Redesigning a nanobody against a grass UDP-glycosyltransferase domain protein

The starting design was a nanobody of 118 residues, set against a UDP-glycosyltransferases domain-containing protein from the grass family, Poaceae. All structures and binding outcomes described here were computed, not measured.

Target sequence: MAGDEQQQQAPLHVVVFPWLAFGHLIPFLELSKRLAARGHAVTFVSTPRNVARLPPVPAAGLSGQVRMVALPLPAVDGLPEGAESTADLPPEKVELLKAAFDGLAAPFADFLAAACSAGGRSGELERRPDWVVLDFAHHWLCPIADQHQVSRTCSRHHIHGRF

Starting design: EVQLVESGGGLVQAGGSLRLSCAASGFTDSNTYTGWYRQAPGKQRVVVASIYSNGYTNYPDSVKGRFTISRDNAKNTVYLQMNSLKPEDTAVYYCAKFRVTVYGNRHWGQGTQVTVSS

Folding the sequences together gives this model.
Amino acid sequence: MAGDEQQQQAPLHVVVFPWLAFGHLIPFLELSKRLAARGHAVTFVSTPRNVARLPPVPAAGLSGQVRMVALPLPAVDGLPEGAESTADLPPEKVELLKAAFDGLAAPFADFLAAACSAGGRSGELERRPDWVVLDFAHHWLCPIADQHQVSRTCSRHHIHGRF
Amino acid sequence: EVQLVESGGGLVQAGGSLRLSCAASGFTDSNTYTGWYRQAPGKQRVVVASIYSNGYTNYPDSVKGRFTISRDNAKNTVYLQMNSLKPEDTAVYYCAKFRVTVYGNRHWGQGTQVTVSS
């Protein structure tokens, strides 16, 4: 049991990829800060405008780190540039945002493959991802994580359950 | 410093073709996204073509089959081939580049005007 505690304390690389609502983005950012405070490396994945308007994560006081990765949304008719959150749209257009979000499957697969095969470069995390923390809206990412042997949390209970 | 220069716009008759270019300088183009956007007068800017670092491309239905995004890594240039142009394609066209795997600044060009007349 002593060896398991030491392994549990080893730094992990955790990828978090929340849905495009601030009610999801903010709690996932708080999770990322808590993981970094414990020495873990976190890659927070969203879209360019969401990354730009989230609160900054200061490096001071963190033994780990939080890095932002921005994946631009693919094109969907009726979805203007910069409409990257449910807050940017009337409710009737949220399905367009969901369609664009689902279109991130291919860019995310590319990101994960690169992160798993090469390790970090200057300015990047050095360690392949150990975990992907997913949101309810994109369970389609579970097969992508499984393909690269990255552990994942793909249950909607992780959104509504206890931490 | 990264700079993007769009070129190739102009006036064209409906049914005609144009090829836009987005030349990047000060940019190592290895793990990047490039998007073509357009903004018609009084409208918001929208995405009309995307190419991701792995070569995946995406188009909205309104231009699919008429517009083709491509890249020439040797020239550090991304193109938009626009065929079967319609008056509703009239807009200022912009390119933007962004690194996909690490957060970096999104870079915009100044835009190139495309005008499609009847």
């Amino acid at each position: 049991m002593a060896g398991d505690e030491q392994q549990q304390q080893a730094p992990l690389h955790v990828v978090v990829f929340p849905w495009l609502a601030f009610g999801h983005l903010i709690p996932f950012l708080e999770l990322s800060k808590r993981l970094a405070a414990r020495g873990h490396a976190v890659t927070f994945v969203s879209t360019p405008r969401n990354v730009a308007r989230l609160p900054p994560v200061p490096a001071a006081g963190l033994s780990g780190q939080v890095r932002m990765v921005a994946l631009p949304l693919p094109a969907v008719d009726g979805l203007p540039e910069g409409a990257e959150s449910t807050a940017d749209l009337p409710p009737e257009k949220v399905e367009l945002l969901k369609a664009a979000f689902d279109g991130l499957a291919a860019p995310f697969a590319d990101f994960l493959a690169a992160a798993c095969s090469a390790g970090g470069r200057s300015g990047e995390l050095e360690r392949r991802p150990d975990w992907v923390v997913l949101d309810f809206a994109h369970h389609w990412l579970c097969p992508i994580a499984d393909q690269h042997q990255v552990s994942r949390t793909c249950s909607r209970h992780h959104i509504h359950g206890r931490f | 410093e990264v700079q993007l220069v769009e070129s190739g716009g102009g006036l064209v008759q409906a049914g005609g073709s144009l090829r836009l270019s987005c030349a990047a300088s000060g940019f190592t183009d290895s793990n990047t996204y490039t998007g073509w956007y357009r903004q018609a007068p009084g409208k918001q800017r929208v995405v009309v073509a995307s190419i991701y670092s792995n070569g995946y491309t995406n188009y909205p239905d309104s231009v699919k089959g008429r517009f083709t995004i491509s890249r020439d890594n040797a020239k550090n240039t991304v193109y938009l081939q626009m065929n079967s142009l319609k008056p509703e394609d009239t807009a200022v066209y912009y390119c933007a580049k962004f690194r996909v795997t690490v957060y970096g600044n999104r870079h915009w060009g100044q835009g190139t005007q495309v005008t499609v007349s009847s």

Numbering runs sequentially along each chain and follows no antibody scheme. Residues belong to the binder unless marked as the target's.

The nanobody lay along the target loop running from P72 to E81. Y33 in CDR1 and Y52 and N58 in CDR2 met the beginning of this loop. Framework residues followed the rest, with D61 and S62 hydrogen bonding to target D77, and Y37, R45 and W108 gathered around target E81. N54 and Y56 reached a neighboring target helix. From CDR3, Y103 rested on target V51 and R106 formed a salt bridge with target E81.

Trial 1 changed N to V at position 58, F to L at 98, V to M at 102 and Y to L at 103. N58 had rested on target P74 and hydrogen bonded to the backbone of target A75. In CDR3, F98 had grazed target A70, V102 had brushed target M68 and E124, and Y103 had met target V51. Predicted binding dropped sharply, and the variant could not be placed reliably on the target. Valine cannot form a side-chain hydrogen bond, which may have mattered, but the four effects could not be separated.

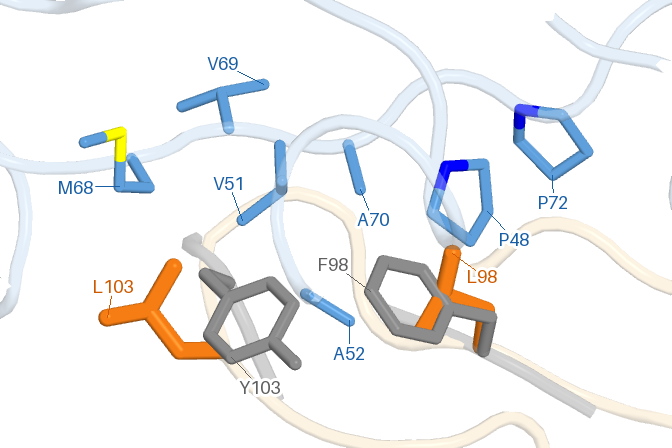
Y to L at 103 and F to L at 98 near target P48, V51, A70 and P72, with old side chains in gray, new ones in orange and target residues in blue. These views use one predicted model apiece and draw its polar contacts as dashes; the discussion ignores those that don't recur across predictions.

Trial 2, again from the starting design, changed S to R at position 53, which had lightly touched target D110, and N to W at 58, beside target P74 and A75. After these changes the nanobody was expected to bind far more loosely, and its position was uncertain. Both new side chains were much larger, so crowding was a plausible cause, as was loss of the N58 hydrogen bond.

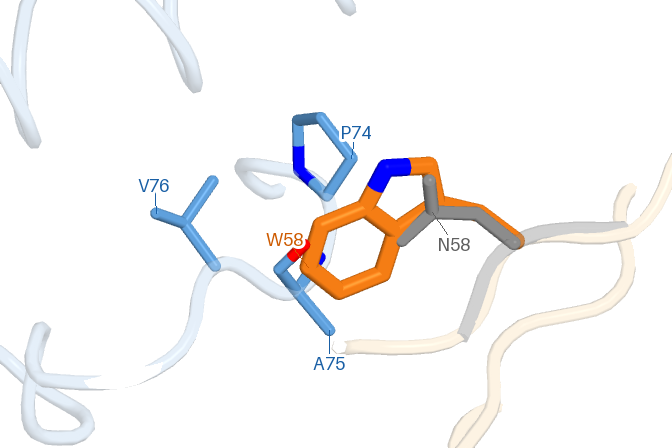
N to W at 58, overlaid on the earlier pose beside target P74, A75 and V76.

Trial 3 changed only Y to G at position 52. The tyrosine had hydrogen bonded to the backbone of target P72 and leaned on target P107. Modelling indicated a greatly weakened interface, with no dependable binding geometry. Y52 probably tied the target's loop and helix to the binder through one side chain, a job glycine cannot do.

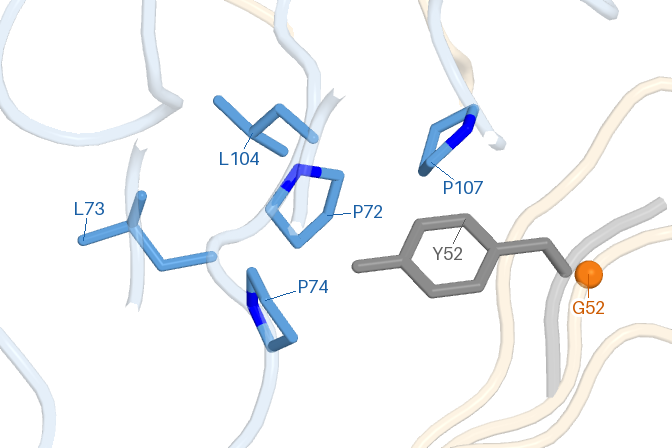
Y to G at 52, overlaid on the earlier pose among target P72, P74, L104 and P107.

Trial 4 changed Y to R at position 33 and Y to T at 103, where the rings had lain against target P72 and V51 respectively. In predicted binding, this was a large step backward from the best design so far. No trustworthy complex emerged. Aromatic rings suit the nonpolar surfaces of proline and valine, and at least one replacement presumably fitted less well.

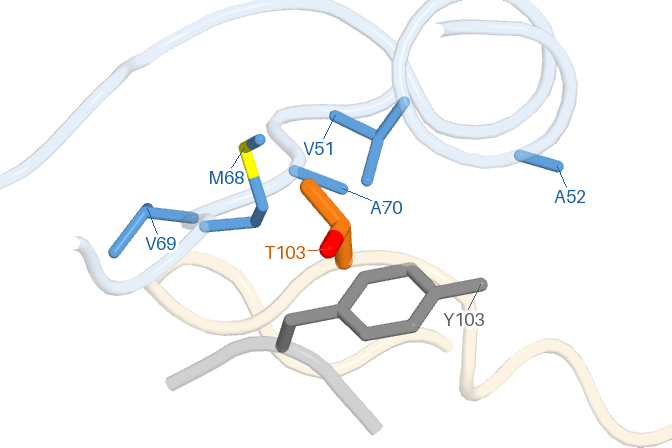
Y to T at 103, overlaid on the earlier pose near target V51, M68 and A70.

Trial 5 changed Y to L at position 52, N to W at 54, Y to I at 59 and R to I at 106. Y52 had spanned target P72 and P107, N54 had touched target D110, Y59 had grazed target A75, and R106 had paired with target E81. Computed binding fell steeply, and the new contacts could not be established. Given trial 3, loss of Y52 was a reasonable suspect, though not the only one.

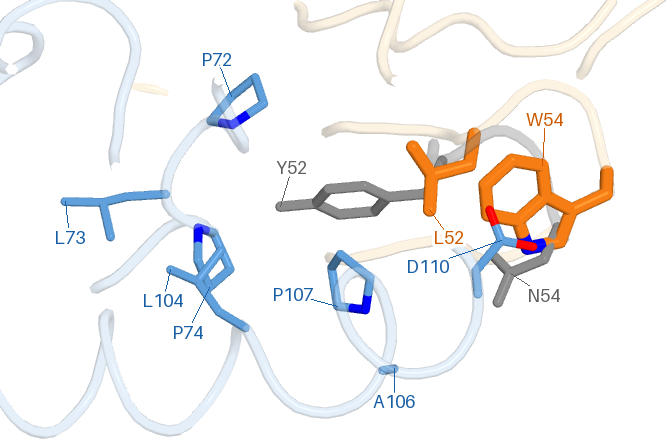
Y to L at 52 and N to W at 54, overlaid on the earlier pose near target P72, P107 and D110.

Trial 6 changed Y to N at position 33, S to K at 50, S to G at 53 and N to M at 58. Y33 and N58 had held the target loop at P72, P74 and A75, while S50 and S53 had just reached target P74 and D110 respectively. Afterward the binder was predicted to hold much more loosely, with no clear placement. Giving up both a ring and a hydrogen bond along one short loop may have been responsible.

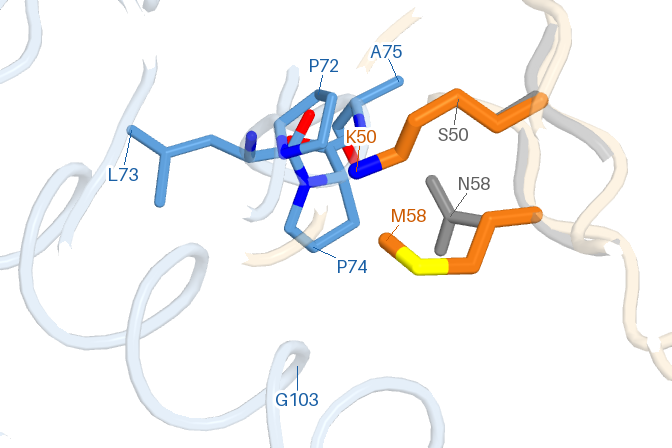
N to M at 58 and S to K at 50, overlaid on the earlier pose near target P72, P74 and A75.

Trial 7, still from the starting design, changed N to S at position 54. The asparagine had touched target D110 without hydrogen bonding to it. The modelled interface became much stronger, and this variant became the best design so far. S54 kept the contact and added a hydrogen bond to target D110, probably because the shorter side chain put its hydroxyl at a suitable distance from the carboxylate.

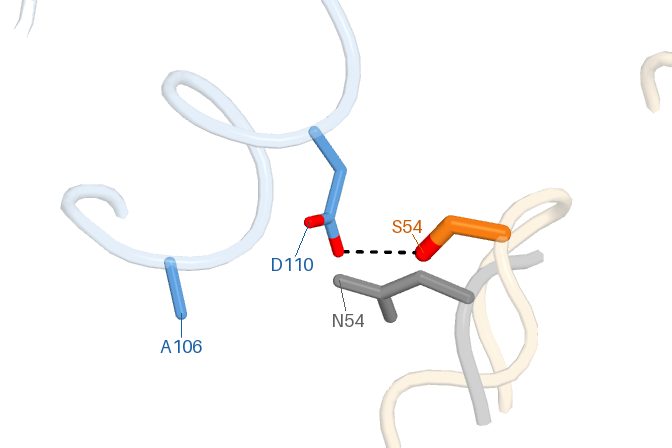
N to S at 54, with target A106 and D110.

Trial 8 kept S54 and changed Y to E at position 33, Y to F at 52, F to S at 98 and R to E at 106. All three rings had touched target P72, with Y52 also on target P107 and F98 on target P48, and R106 had paired with target E81. For predicted binding this was a major setback, and no reliable arrangement was found. Possible causes included the missing Y52 hydroxyl, lost nonpolar contact and repulsion between E106 and target E81.

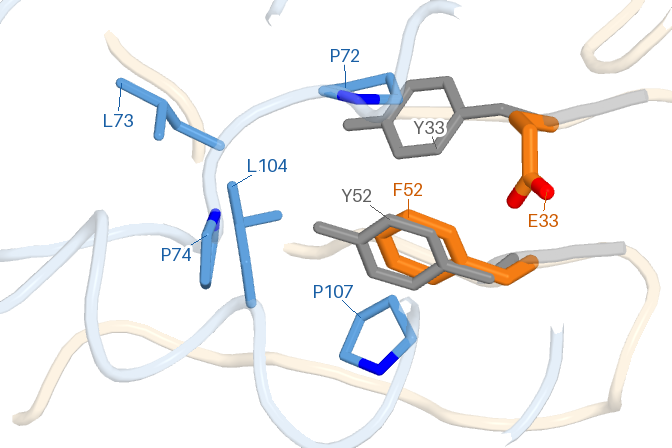
Y to F at 52 and Y to E at 33, overlaid on the earlier pose near target P72, P74 and P107.

Trial 9 changed V to I at position 100, whose backbone had hydrogen bonded to that of A70 in a target strand. Predicted binding held about steady, and the change was not kept. The backbone bond persisted, as might be expected when one branched side chain replaces another. R106 gained a salt bridge to target E84, with no evident benefit.

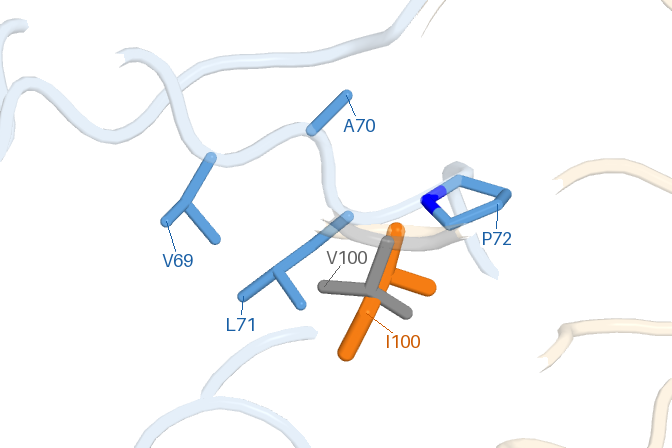
V to I at 100, alongside target V69, A70, L71 and P72.

Trial 10 changed S to M at position 54 and R to H at 106, the polar partners of target D110 and E81 respectively. With both changes, the nanobody was expected to bind far less tightly. M54 still touched target D110 but made no hydrogen bond, and H106 found no lasting contact. Either loss could have contributed.

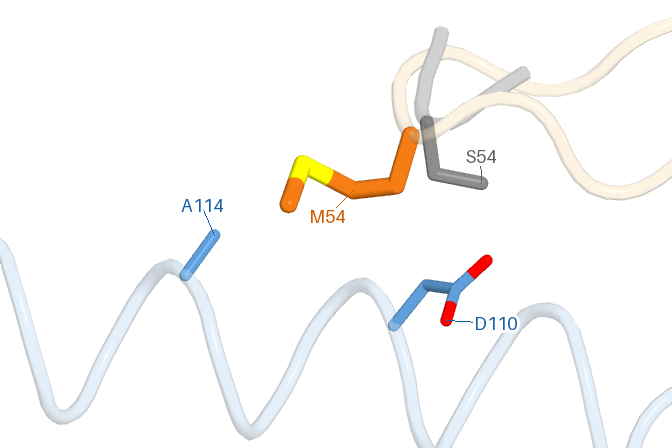
S to M at 54, with target D110 and A114.

Trial 11 changed T to S at position 32, S to G at 53, S to N at 54 and V to I at 100. T32 and S53 had made no consistent contact, while S54 had bonded to target D110 and V100 to target A70. The calculation showed a weaker interface. N54 lacked the hydrogen bond, I100 kept its backbone bond, and V102 gained packing and a backbone bond with target M68. Reversal of the trial 7 change was the likeliest explanation.

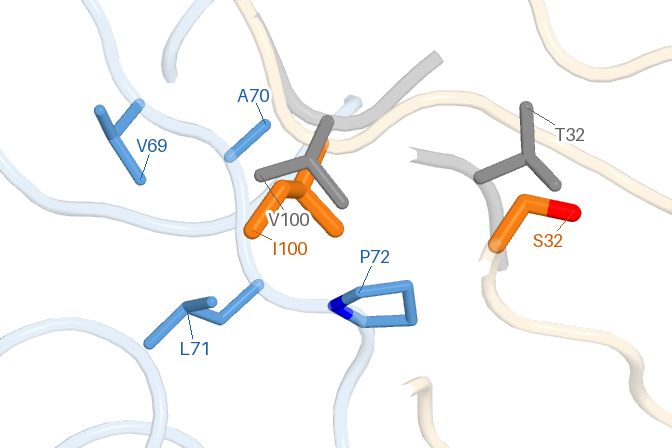
V to I at 100 and T to S at 32, with target V69, A70, L71 and P72.

Trial 12 changed Y to K at position 59, on the fringe of target A75, and R to H at 106, opposite target E81. In computed binding, the pair fell far behind the best design so far. K59 still only grazed target A75, and H106 again had no stable partner. The lost salt bridge, with nothing in its place, was the visible suspect, although lysine may also have disturbed the binder itself.

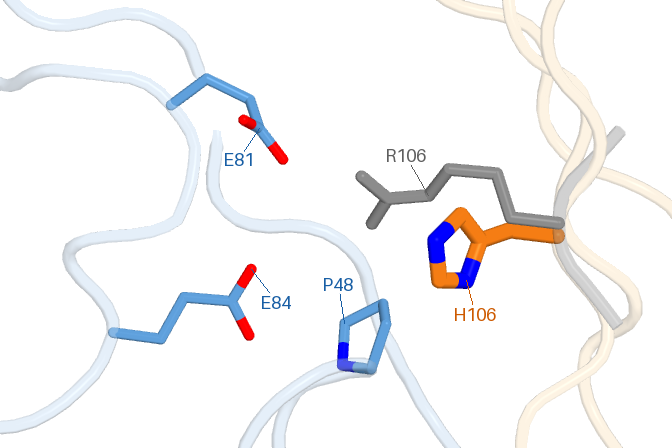
R to H at 106, with target P48, E81 and E84.

Trial 13 changed F to L at position 98 and Y to G at 103. F98 had lain against target P48 and P72, while Y103 by now only brushed target V51. Predicted binding rose, and both changes were carried forward with S54. L98 kept both proline contacts, G103 lightly touched target V51, M68 and A70, and R106 added a salt bridge to target E84. That bridge had brought no gain in trial 9, so a less bulky CDR3 may simply have settled more comfortably.

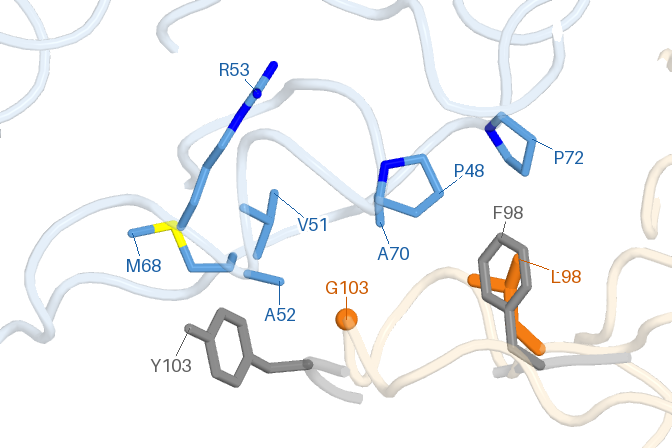
F to L at 98 and Y to G at 103, near target P48, V51, M68, A70 and P72.

Trial 14 changed Y to W at position 33, S to R at 54, Y to F at 59 and R to V at 106. Their target partners had been, in order, P72, D110, A75 (faintly) and the pair E81 and E84. After these changes, much looser binding was predicted. W33 and F59 kept the old contacts, R54 formed a salt bridge with target D110, and V106 traded its salt bridges for contact with target P48. R45 also lost a salt bridge to target E81. The new charge pair apparently could not offset the losses or the added bulk.

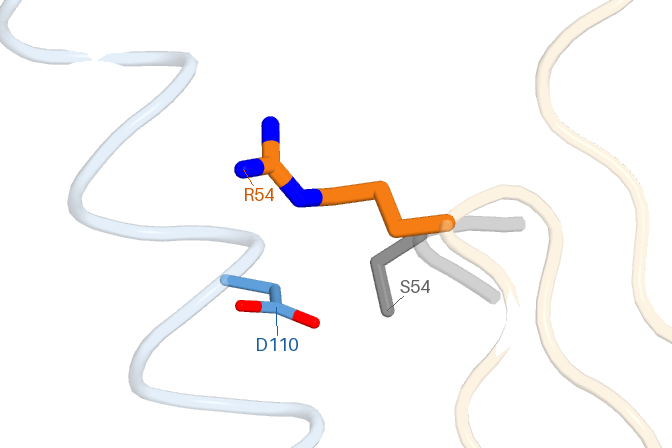
S to R at 54, with target D110.

Trial 15 changed V to I at position 100, still backbone bonded to target A70, this time alongside L98 and G103. The modelled interface remained about as strong, and valine stayed. I100 kept the bond and now pressed against target A70 and L71, contact that seemed to add little.

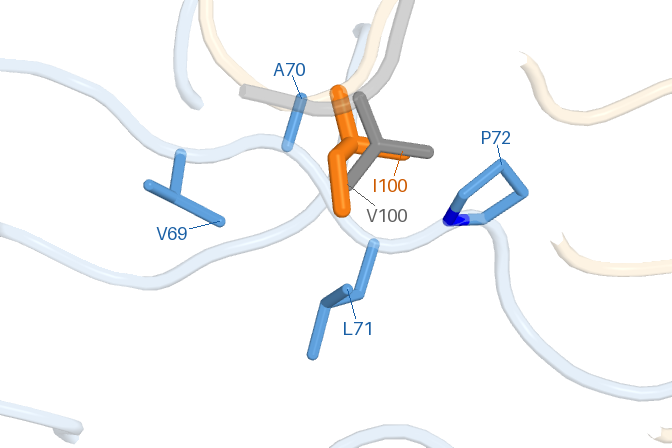
V to I at 100, beside target V69, A70, L71 and P72.

Trial 16 changed Y to T at position 56, R to N at 99, V to I at 100 and T to L at 101. Y56 had covered target A106 and P107, R99 had lacked a regular partner, V100 had bonded to target A70, and T101 had skimmed target R67, M68 and V69. In predicted binding this was neither a gain nor a loss, and the set was dropped. T56 exchanged its packing for a hydrogen bond to target D110, I100 behaved as in trial 15, and L101 reached target F111 only faintly. Small gains and losses may have cancelled.

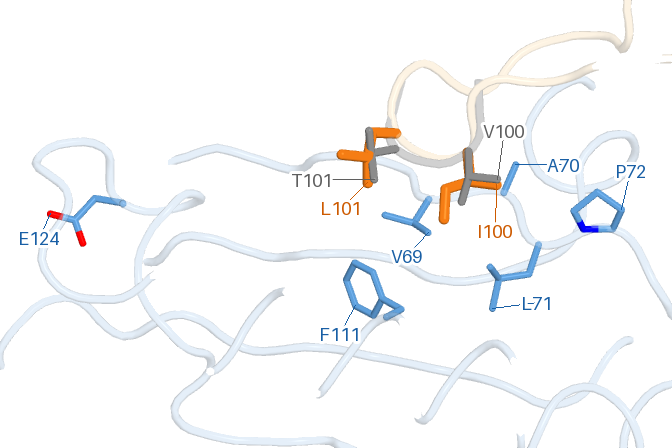
V to I at 100 and T to L at 101, near target V69, A70, F111 and E124.

Trial 17 changed V to I at position 100, T to F at 101, V to S at 102 and R to M at 106. Apart from the V100 backbone bond, the first three had made little contact with the target strand, whereas R106 had bridged to target E81 and E84. Computed binding rose, and all four changes were kept. F101 lay against target R67, V69, F111, E124 and L125, and I100 kept its backbone bond while meeting target V69 and F111. M106 rested on target P48, L98 gained target A70, and S102 had no persistent contact. Fuller coverage of this largely nonpolar patch probably outweighed the lost salt bridges, though no single change could be credited.

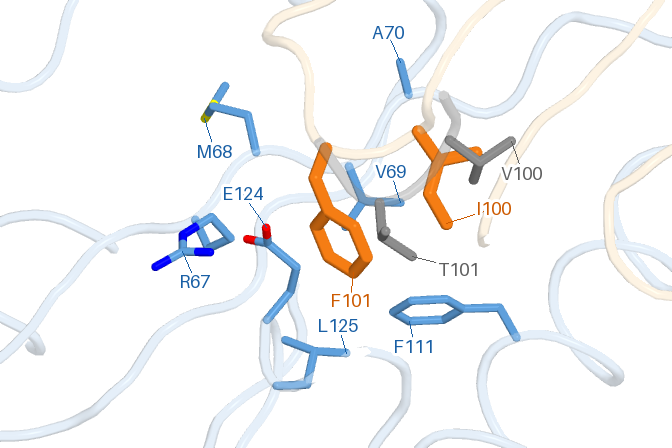
T to F at 101 and V to I at 100, among target R67, V69, F111, E124 and L125.

Trial 18 changed Y to I at position 33, where the ring had sat on target P72. After this change the binder was expected to hold more loosely, so tyrosine was retained. I33 touched the same proline, and the contacts alone did not explain the loss. A flat ring may cover proline better than a branched chain does.

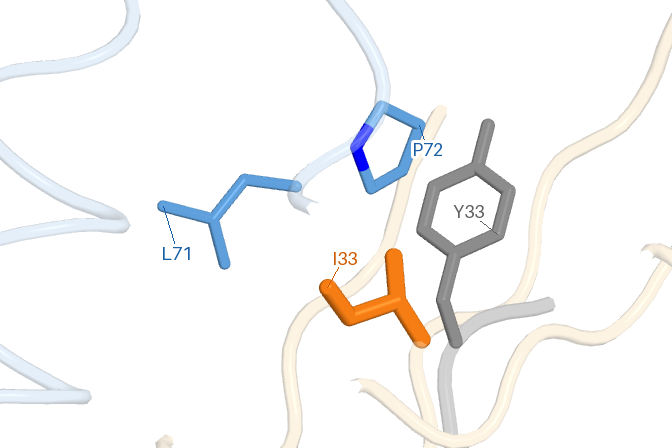
Y to I at 33, with target L71 and P72.

The best design overall came from trial 17. It carried S54, L98, I100, F101, S102, G103 and M106, had a confidently modelled interface, and was predicted to bind far better than the starting design.

Final design: EVQLVESGGGLVQAGGSLRLSCAASGFTDSNTYTGWYRQAPGKQRVVVASIYSSGYTNYPDSVKGRFTISRDNAKNTVYLQMNSLKPEDTAVYYCAKLRIFSGGNMHWGQGTQVTVSS

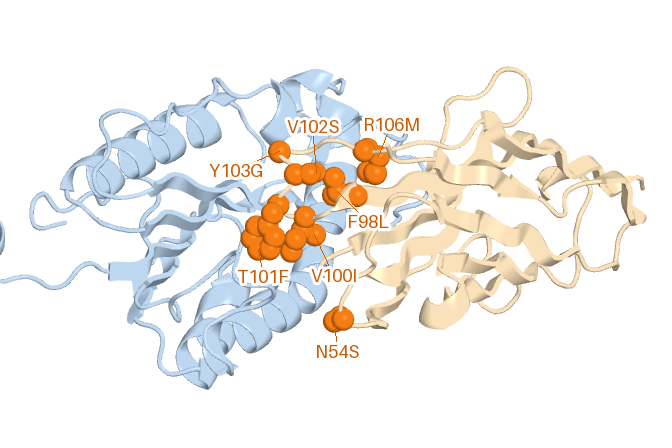
The whole final complex, with the target in pale blue, the binder in pale orange and side chains that differ from the start as orange spheres.

For this target, the predictions favored tyrosines at 33 and 52 against target P72 and a small hydrogen bond donor, serine, at 54 facing target D110. Single changes supported each of these. N58 also appeared worth keeping for its bond to target A75, although it was only replaced in combinations. The framework contacts with target D77 and E81 persisted in the final design but were never tested directly.

In CDR3, on the evidence of grouped changes, the predictions favored smaller residues at 98 and 103, a preserved backbone bond from 100 to target A70, and isoleucine at 100 with phenylalanine at 101 over target V69 and F111. Methionine served at 106 in that company, but every other variant lacking R106 fared far worse. The predictions argued against removing the tyrosines at 33 and 52, enlarging position 54, and giving up the salt bridges at 106 without gaining substantial packing elsewhere.